# Designing an antibody against a DUF3024 protein

The target is a DUF3024 domain-containing protein from Desulfuromonadia: MELSEFEVKRIEKLFGDFCDKRVPGHWRDKIRVEFRVRGDSVELFESRPLHNDPDSWISTRIARFKKSARNGLWNLYCAGRDAQWQRYAASTPQRDIEALLRIVEQDTIGAFWG

The starting antibody Fv, numbered sequentially along each chain: VH: QVQLQESGPGLVKPSETLSLTCTVSGGSISRGNRLWGWIRQPPGKGLEWIGSILGLVNIYYNPSLKSRVTISVDTSKNQFSLKMNSMTAADTAVYYCARLHDALFLLLVPNFKGLKNYWGQGTLVTVSS VL: QSALTQPPSVSGAPGQRVAISCTGSSAISSTDFIAHWYQQLPRTAPKLLIYGSSYRPSGVPDRFSGSQSGTSASLVITGLQPEDEADYFCQSFDFSSYRSVFGTGTKVTVL

In silico complex, binder last:
Amino acid sequence: MELSEFEVKRIEKLFGDFCDKRVPGHWRDKIRVEFRVRGDSVELFESRPLHNDPDSWISTRIARFKKSARNGLWNLYCAGRDAQWQRYAASTPQRDIEALLRIVEQDTIGAFWG
Amino acid sequence: QVQLQESGPGLVKPSETLSLTCTVSGGSISRGNRLWGWIRQPPGKGLEWIGSILGLVNIYYNPSLKSRVTISVDTSKNQFSLKMNSMTAADTAVYYCARLHDALFLLLVPNFKGLKNYWGQGTLVTVSS
Amino acid sequence: QSALTQPPSVSGAPGQRVAISCTGSSAISSTDFIAHWYQQLPRTAPKLLIYGSSYRPSGVPDRFSGSQSGTSASLVITGLQPEDEADYFCQSFDFSSYRSVFGTGTKVTVL
Repeated sequence: MELSEFEVKRIEKLFGDFCDKRVPGHWRDKIRVEFRVRGDSVELFESRPLHNDPDSWISTRIARFKKSARNGLWNLYCAGRDAQWQRYAASTPQRDIEALLRIVEQDTIGAFWG
Repeated sequence: QVQLQESGPGLVKPSETLSLTCTVSGGSISRGNRLWGWIRQPPGKGLEWIGSILGLVNIYYNPSLKSRVTISVDTSKNQFSLKMNSMTAADTAVYYCARLHDALFLLLVPNFKGLKNYWGQGTLVTVSS
Repeated sequence: QSALTQPPSVSGAPGQRVAISCTGSSAISSTDFIAHWYQQLPRTAPKLLIYGSSYRPSGVPDRFSGSQSGTSASLVITGLQPEDEADYFCQSFDFSSYRSVFGTGTKVTVL
């Protein structure tokens, strides 16, 4: 089930502001935090340039937020082994995606940024 | 829980090449933009950063050592390695592998308390003439 | 070469306060300076003591604290204990060249 146009606009504002505030402007050539909206999901990435080809960037998975078609609740995933997403068991499904984004921001056990 | 362990020879002849391997257990070196490094400490002296690998592809070296150091990774074995050519007596030191921190995530999560330091126990490498 | 300068030694009696400075060169931007502190007991690997200039990992006593201003950081030990006798290193990260930089080290002696 894809997100509504209203949901997408809210997510773009929320995650755009989050990503813009994470990295000081003078570091933009060294590291970025980015997001993508993909169907029923929002994905966060940390990106860094290749040392030997700085016009090429490598992205690393930080978090995935997936809305369930069954109950409309958002679920949080962290990066797992072998570039897979893994359900973040320390969180519960949330009606508001922003509650999960605060969990990622706090990262109390180091599952996202640590 | 992530643990690191150095392995390799404890004795190297002058002019030969040191090869050390760091084995990571309890976590994956394939995960993300993690900074994995080699550090050495001559007996009774301070810590000297040798080099690091970031995100499995970006490798950075101490400029004073760069001409004779190579760092590599083997994701299938969950290991990263150090090669140092042309060893001399001045290279006698305890060699550590570690997960180092660029602290960039602390701009995002300033009250983050889940960060732990992961250093190996160290391995003494003696360069004997 | 490393540009983080520490005093070679400091000392104090049990229960006293000691402070260790860590000063970066002017080449490191003050807005990007973040210091980590390691404790190294004799014949052991360094142990993370303070990260992000002021945060304590789980298991580190609250008598250890850190702060920073500009390109200078400070580690403070209050209520000095005999087991605090060790070498202390600061470490920072030069984001312009992606280098880890260690301080010169400070030996703390408990009298």

All structures and binding effects described here come from computation, and none has been measured.

## CDR-H3 and CDR-L1

What happens if we mutate F to W at heavy-chain position 112, G to S at heavy-chain position 114 and D to R at light-chain position 32?

Result: Predicted affinity is about the same, so we keep the starting design. Light-chain R32 still rests against target W27 and adds a salt bridge to target D29 and a hydrogen bond to the backbone of target H26, but it also lies against the positive target K30. Heavy-chain W112 loses the phenylalanine's contacts with target D107, G110 and G114. The gains and losses may cancel.

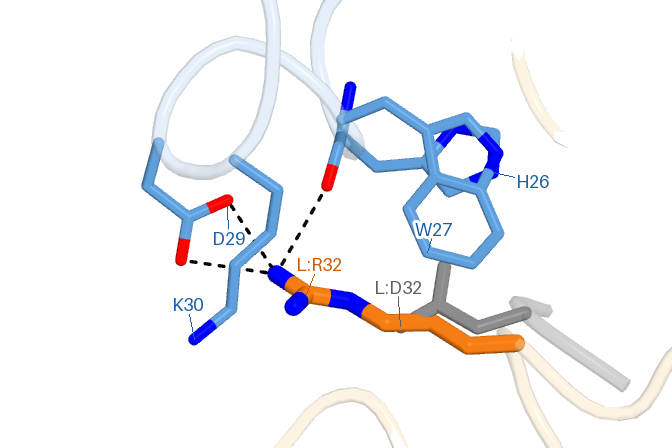
Light-chain D to R at position 32 beside target H26, W27, D29 and K30, with the old binder overlaid on the new pose, the old side chain gray, the new one orange and target residues blue. In every panel, a dashed line is a polar contact in that particular model; the text counts only contacts that most of the models share.

## CDR-H1 and CDR-H2

How does the design respond to N to R at heavy-chain position 33, in CDR-H1?

Result: This variant ranks higher and becomes the best design so far. The asparagine hydrogen-bonds to target E46 and T60, whereas the arginine lies against both and forms a salt bridge with E46. That charge pairing plausibly outweighs having the positive target R48 nearby. Neighboring contacts also rearrange, with heavy-chain S30 gaining a hydrogen bond to the backbone of target D82.

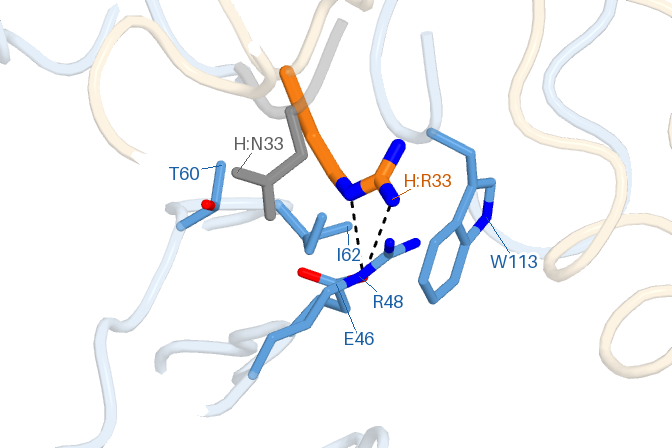
Heavy-chain N to R at position 33 among target E46, R48, T60, I62 and W113, with the old binder overlaid on the new pose.

What would you expect from L to Y at heavy-chain position 54, in CDR-H2?

Result: The mutation is predicted to stabilize the complex, and we carry it forward. Leucine only rests against target R48. Tyrosine keeps that contact and also reaches target E46, to which it hydrogen-bonds. A ring tipped with a hydroxyl seems to suit this charged patch, offering both a flat surface and a polar partner.

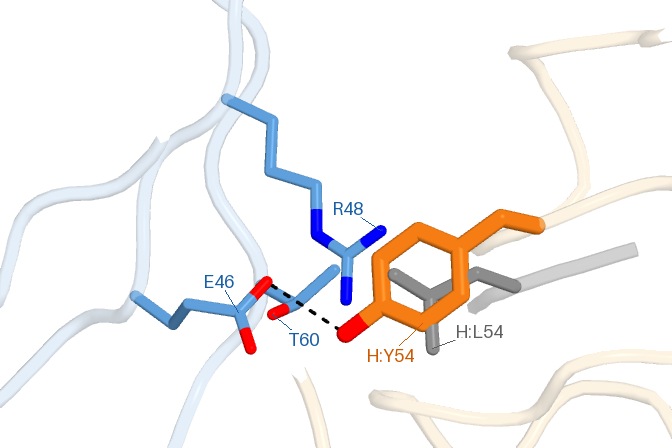
Heavy-chain L to Y at position 54, with target E46, R48 and T60.

## CDR-H3 and its neighboring loops

Suppose we combine A to R at position 103, P to K at position 110 and G to N at position 114, all in heavy-chain CDR-H3. Where does the variant land?

Result: Predicted affinity is higher, and all three mutations join the best design so far. Heavy-chain R103 lies against target W27, where alanine has no lasting contact. Heavy-chain K110 gives up the proline's packing with target E105 and W113 and sits near the like-charged target R22, while heavy-chain N114 only grazes target T108. Heavy-chain R34 and N111 gain hydrogen bonds to the target backbone. The benefit could come from the W27 contact or from the loop settling differently, and no single mutation can take the credit.

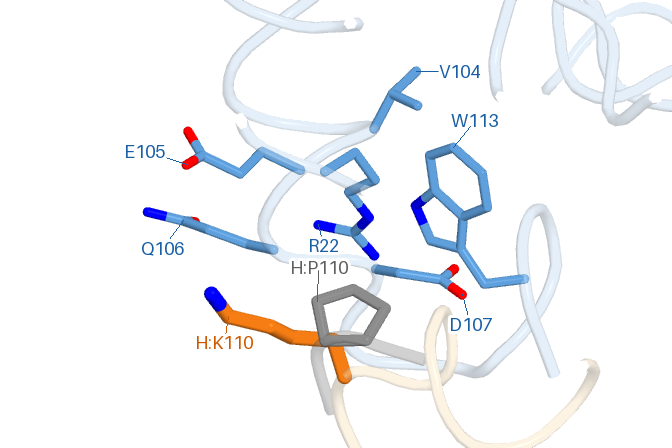
Heavy-chain P to K at position 110, with target R22, V104 through D107, and W113.

What about Y to R at position 60, L to G at position 104 and K to E at position 110, all in the heavy chain?

Result: The variant ranks far lower and is set aside. Heavy-chain R60 keeps the tyrosine's contact with target H51, and heavy-chain E110 removes the like-charge pairing with target R22. Glycine, however, loses the leucine's packing against target W27, K30, I31 and R48, and the antibody shifts on the target. That lost packing is a likely cause, though this variant does not isolate it.

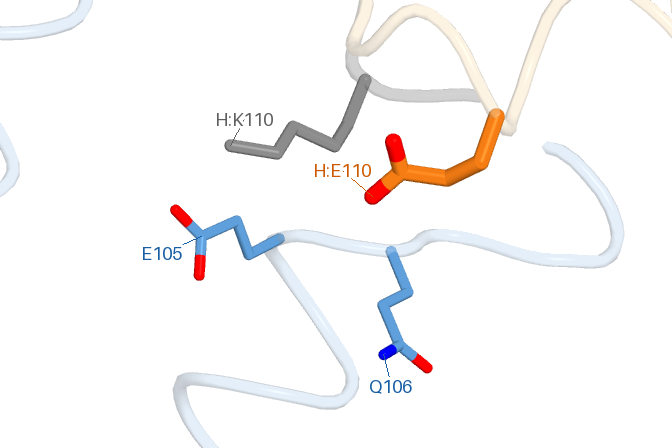
Heavy-chain K to E at position 110 near target E105 and Q106, with the old binder overlaid on the new pose.

What does D to E at light-chain position 32 do?

Result: Predicted affinity hardly moves, so aspartate stays. The longer glutamate keeps the contact with target W27 and adds hydrogen bonds to target H26 and W27. These may do little more than replace bonds to water.

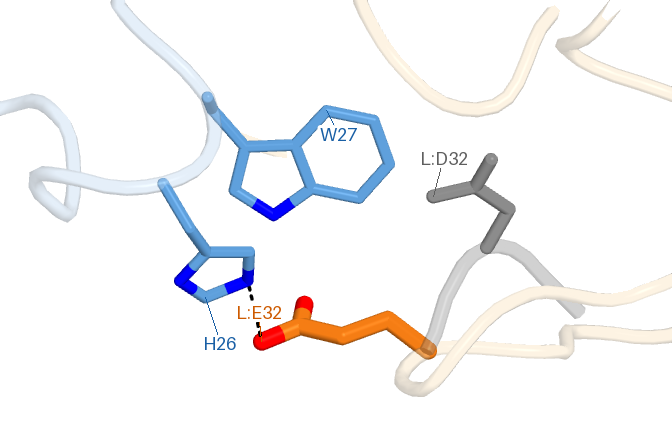
Light-chain D to E at position 32, with target H26 and W27.

How does the heavy chain fare with Y to D at position 54, L to Y at position 104 and L to R at position 115?

Result: Together they are predicted to destabilize the complex greatly, and none is kept. Heavy-chain D54 forms a salt bridge with target R48 but loses the ring's packing and the hydrogen bond to target E46. Heavy-chain Y104 touches the same residues as the leucine. Heavy-chain R115 trades packing against target G114 for hydrogen bonds to the target backbone and a salt bridge with target D107. Losing heavy-chain Y54 may outweigh the new charge pairs, although the other mutations could share the blame.

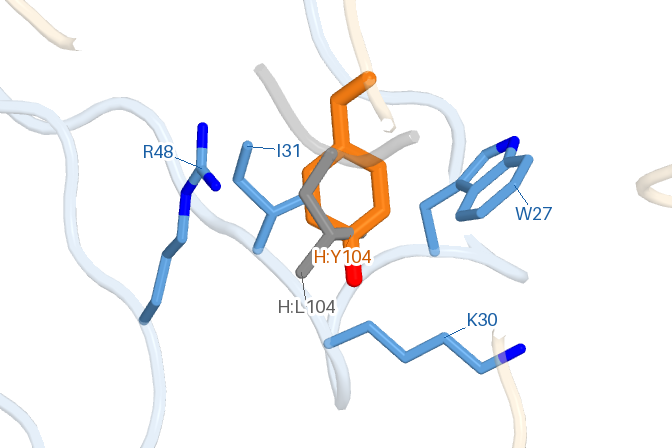
Heavy-chain L to Y at position 104 among target W27, K30, I31 and R48.

What follows from N to G at heavy-chain position 58, N to R at heavy-chain position 111 and D to I at light-chain position 32?

Result: Predicted affinity is far lower, and the best design so far stands. The variant cannot be placed reliably on the target, so we can read only the old contacts. Heavy-chain N58 hydrogen-bonds to the backbone of target P49 and H51, heavy-chain N111 bonds to that of target T108, and light-chain D32 touches target W27. Losing those backbone bonds is one possible explanation.

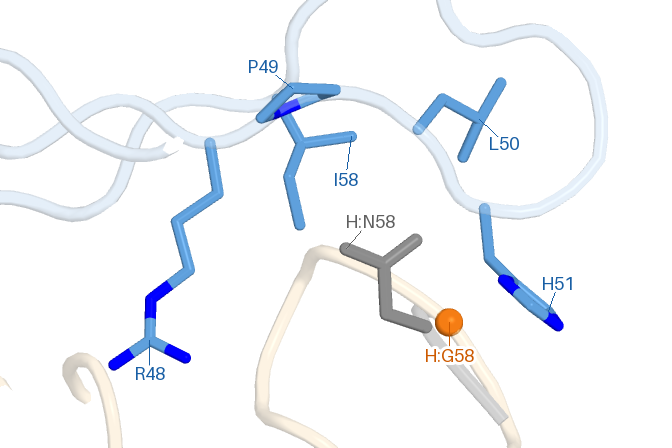
Heavy-chain N to G at position 58 near target R48, P49, L50, H51 and I58, with the variant overlaid on the earlier design's pose.

## CDR-L1

How does D to Y at light-chain position 32 compare?

Result: It ranks about level with the best design so far and is not adopted. Tyrosine keeps the contact with target W27 and extends to target K30. Since an acid and an aromatic ring do similarly here, this position appears permissive.

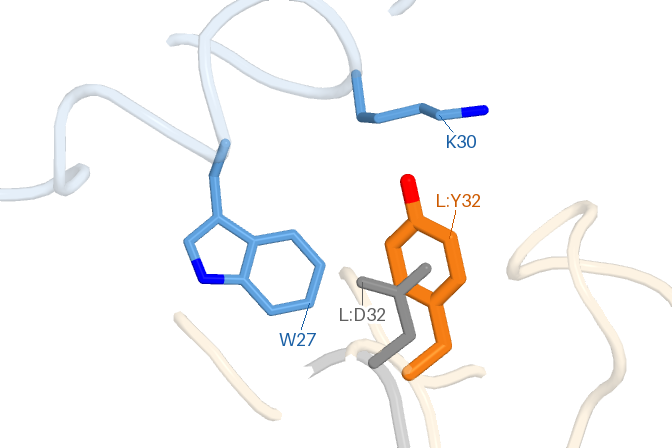
Light-chain D to Y at position 32, with target W27 and K30.

And S to A at light-chain position 30?

Result: The mutation is expected neither to help nor to hurt, and serine stays. Neither side chain makes a lasting contact with the target, which probably explains why the hydroxyl matters so little.

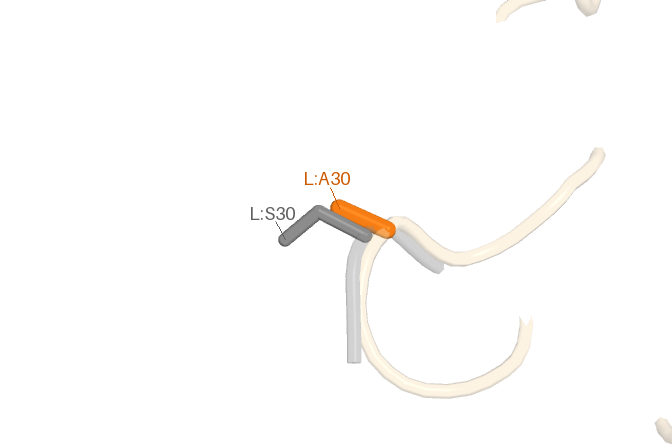
Light-chain S to A at position 30, with no target residue close enough to draw.

## CDR-H3 and CDR-H2

What is the effect of L to W at heavy-chain position 108?

Result: Predicted affinity is lower, so we keep leucine. It nestles against target I31, V33, E46 and W113, and its backbone hydrogen-bonds to target R22. Tryptophan reaches the same residues, but heavy-chain L104 loses contact with target K30 and R48. The larger ring may fit only by displacing part of its own loop.

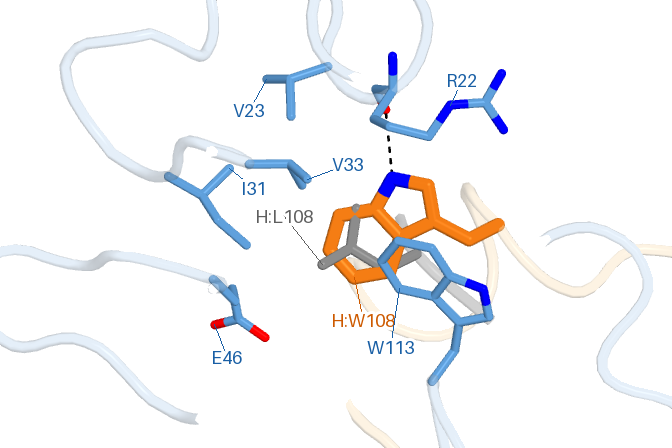
Heavy-chain L to W at position 108 among target R22, V23, I31, V33, E46 and W113.

Where would you place a variant with V to I at heavy-chain position 57, D to N at heavy-chain position 102 and D to P at light-chain position 32?

Result: It ranks far lower and is dropped. Heavy-chain I57 touches target I58 just as valine does. Heavy-chain N102 reduces the salt bridge with target R48 to a hydrogen bond, light-chain P32 loses contact with target W27, and the binding pose moves. The missing charge is a reasonable suspect, but proline could also distort CDR-L1.

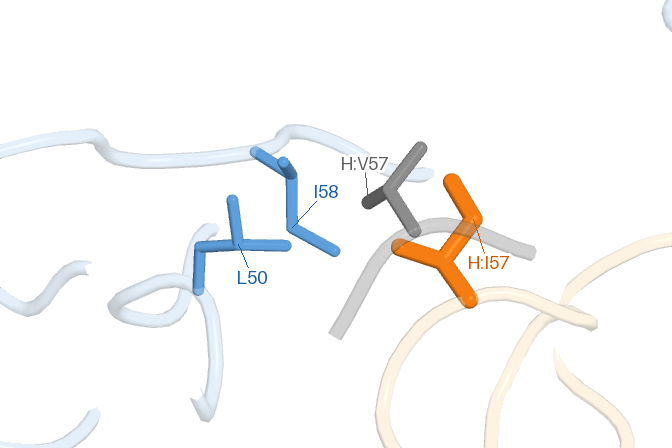
Heavy-chain V to I at position 57, with target L50 and I58.

What if the only mutation is D to F at heavy-chain position 102?

Result: This is expected to hurt badly, and aspartate remains. The salt bridge to target R48 disappears, and phenylalanine finds no stable partner. The antibody shifts, and heavy-chain Y54 loses its own hydrogen bond to target R48. Both variants lacking this aspartate fall sharply, which suggests that its charge helps hold the pose.

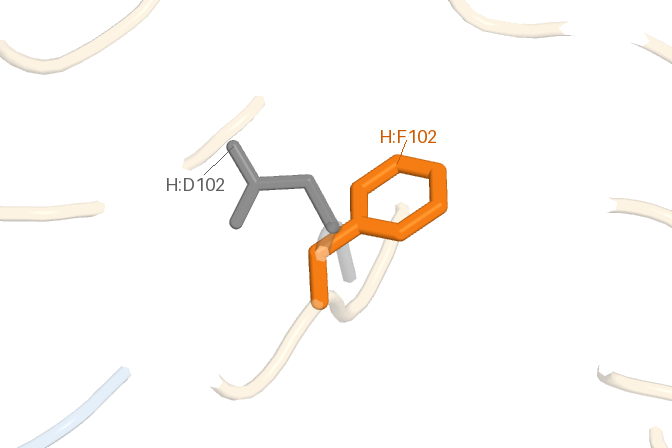
Heavy-chain D to F at position 102, with the old binder overlaid on the new pose and no target residue close enough to draw.

What comes of Y to S at heavy-chain position 60?

Result: The predicted stability of the complex is essentially unchanged, and we keep tyrosine. Serine replaces the ring's packing against target H51 with a hydrogen bond to the same residue, so either kind of contact seems adequate.

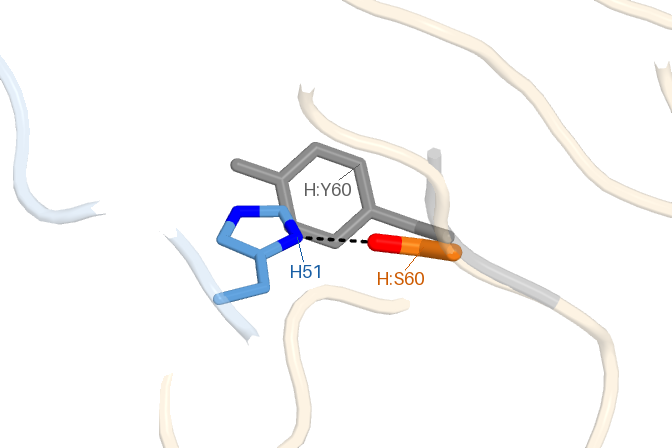
Heavy-chain Y to S at position 60, with target H51.

## The whole interface

The best design overall ranks far higher than the start, and its interface is predicted with confidence. Its mutations are all in the heavy chain: N to R at position 33, L to Y at 54, A to R at 103, P to K at 110 and G to N at 114.

Its sequence: VH: QVQLQESGPGLVKPSETLSLTCTVSGGSISRGRRLWGWIRQPPGKGLEWIGSIYGLVNIYYNPSLKSRVTISVDTSKNQFSLKMNSMTAADTAVYYCARLHDRLFLLLVKNFKNLKNYWGQGTLVTVSS VL: QSALTQPPSVSGAPGQRVAISCTGSSAISSTDFIAHWYQQLPRTAPKLLIYGSSYRPSGVPDRFSGSQSGTSASLVITGLQPEDEADYFCQSFDFSSYRSVFGTGTKVTVL

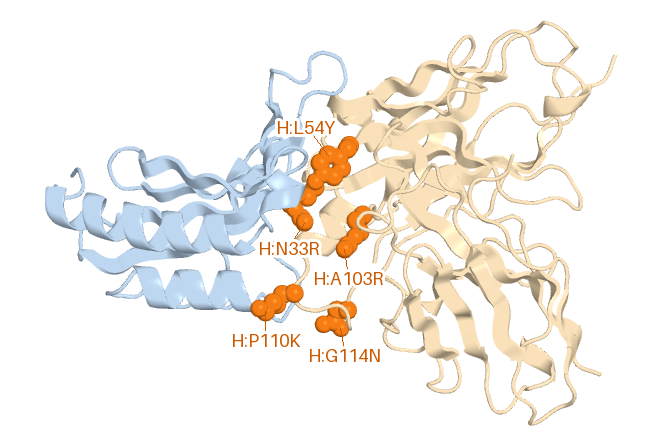
The final complex, with the target pale blue, the binder pale orange and the side chains that differ from the start as orange spheres.

What does this target want from a binder? The predictions favor complementary partners for target E46 and R48: heavy-chain R33 for the glutamate, heavy-chain D102 for the arginine and heavy-chain Y54 spanning both. Against target I31, V33 and W113, they prefer leucine to tryptophan at heavy-chain position 108.

With less certainty, because the evidence comes from combined mutations, they favor heavy-chain R103 and L104 against the patch around target W27, and heavy-chain N58 and N111 bonded to the target backbone. Heavy-chain position 60 and light-chain positions 30 and 32 tolerate the single mutations tried.

The predictions argue against removing the charge at heavy-chain position 102, adding bulk at 108 and, more tentatively, stripping the side chains from 58 or 104. They also give little reason to chase extra hydrogen bonds or salt bridges at the expense of existing packing.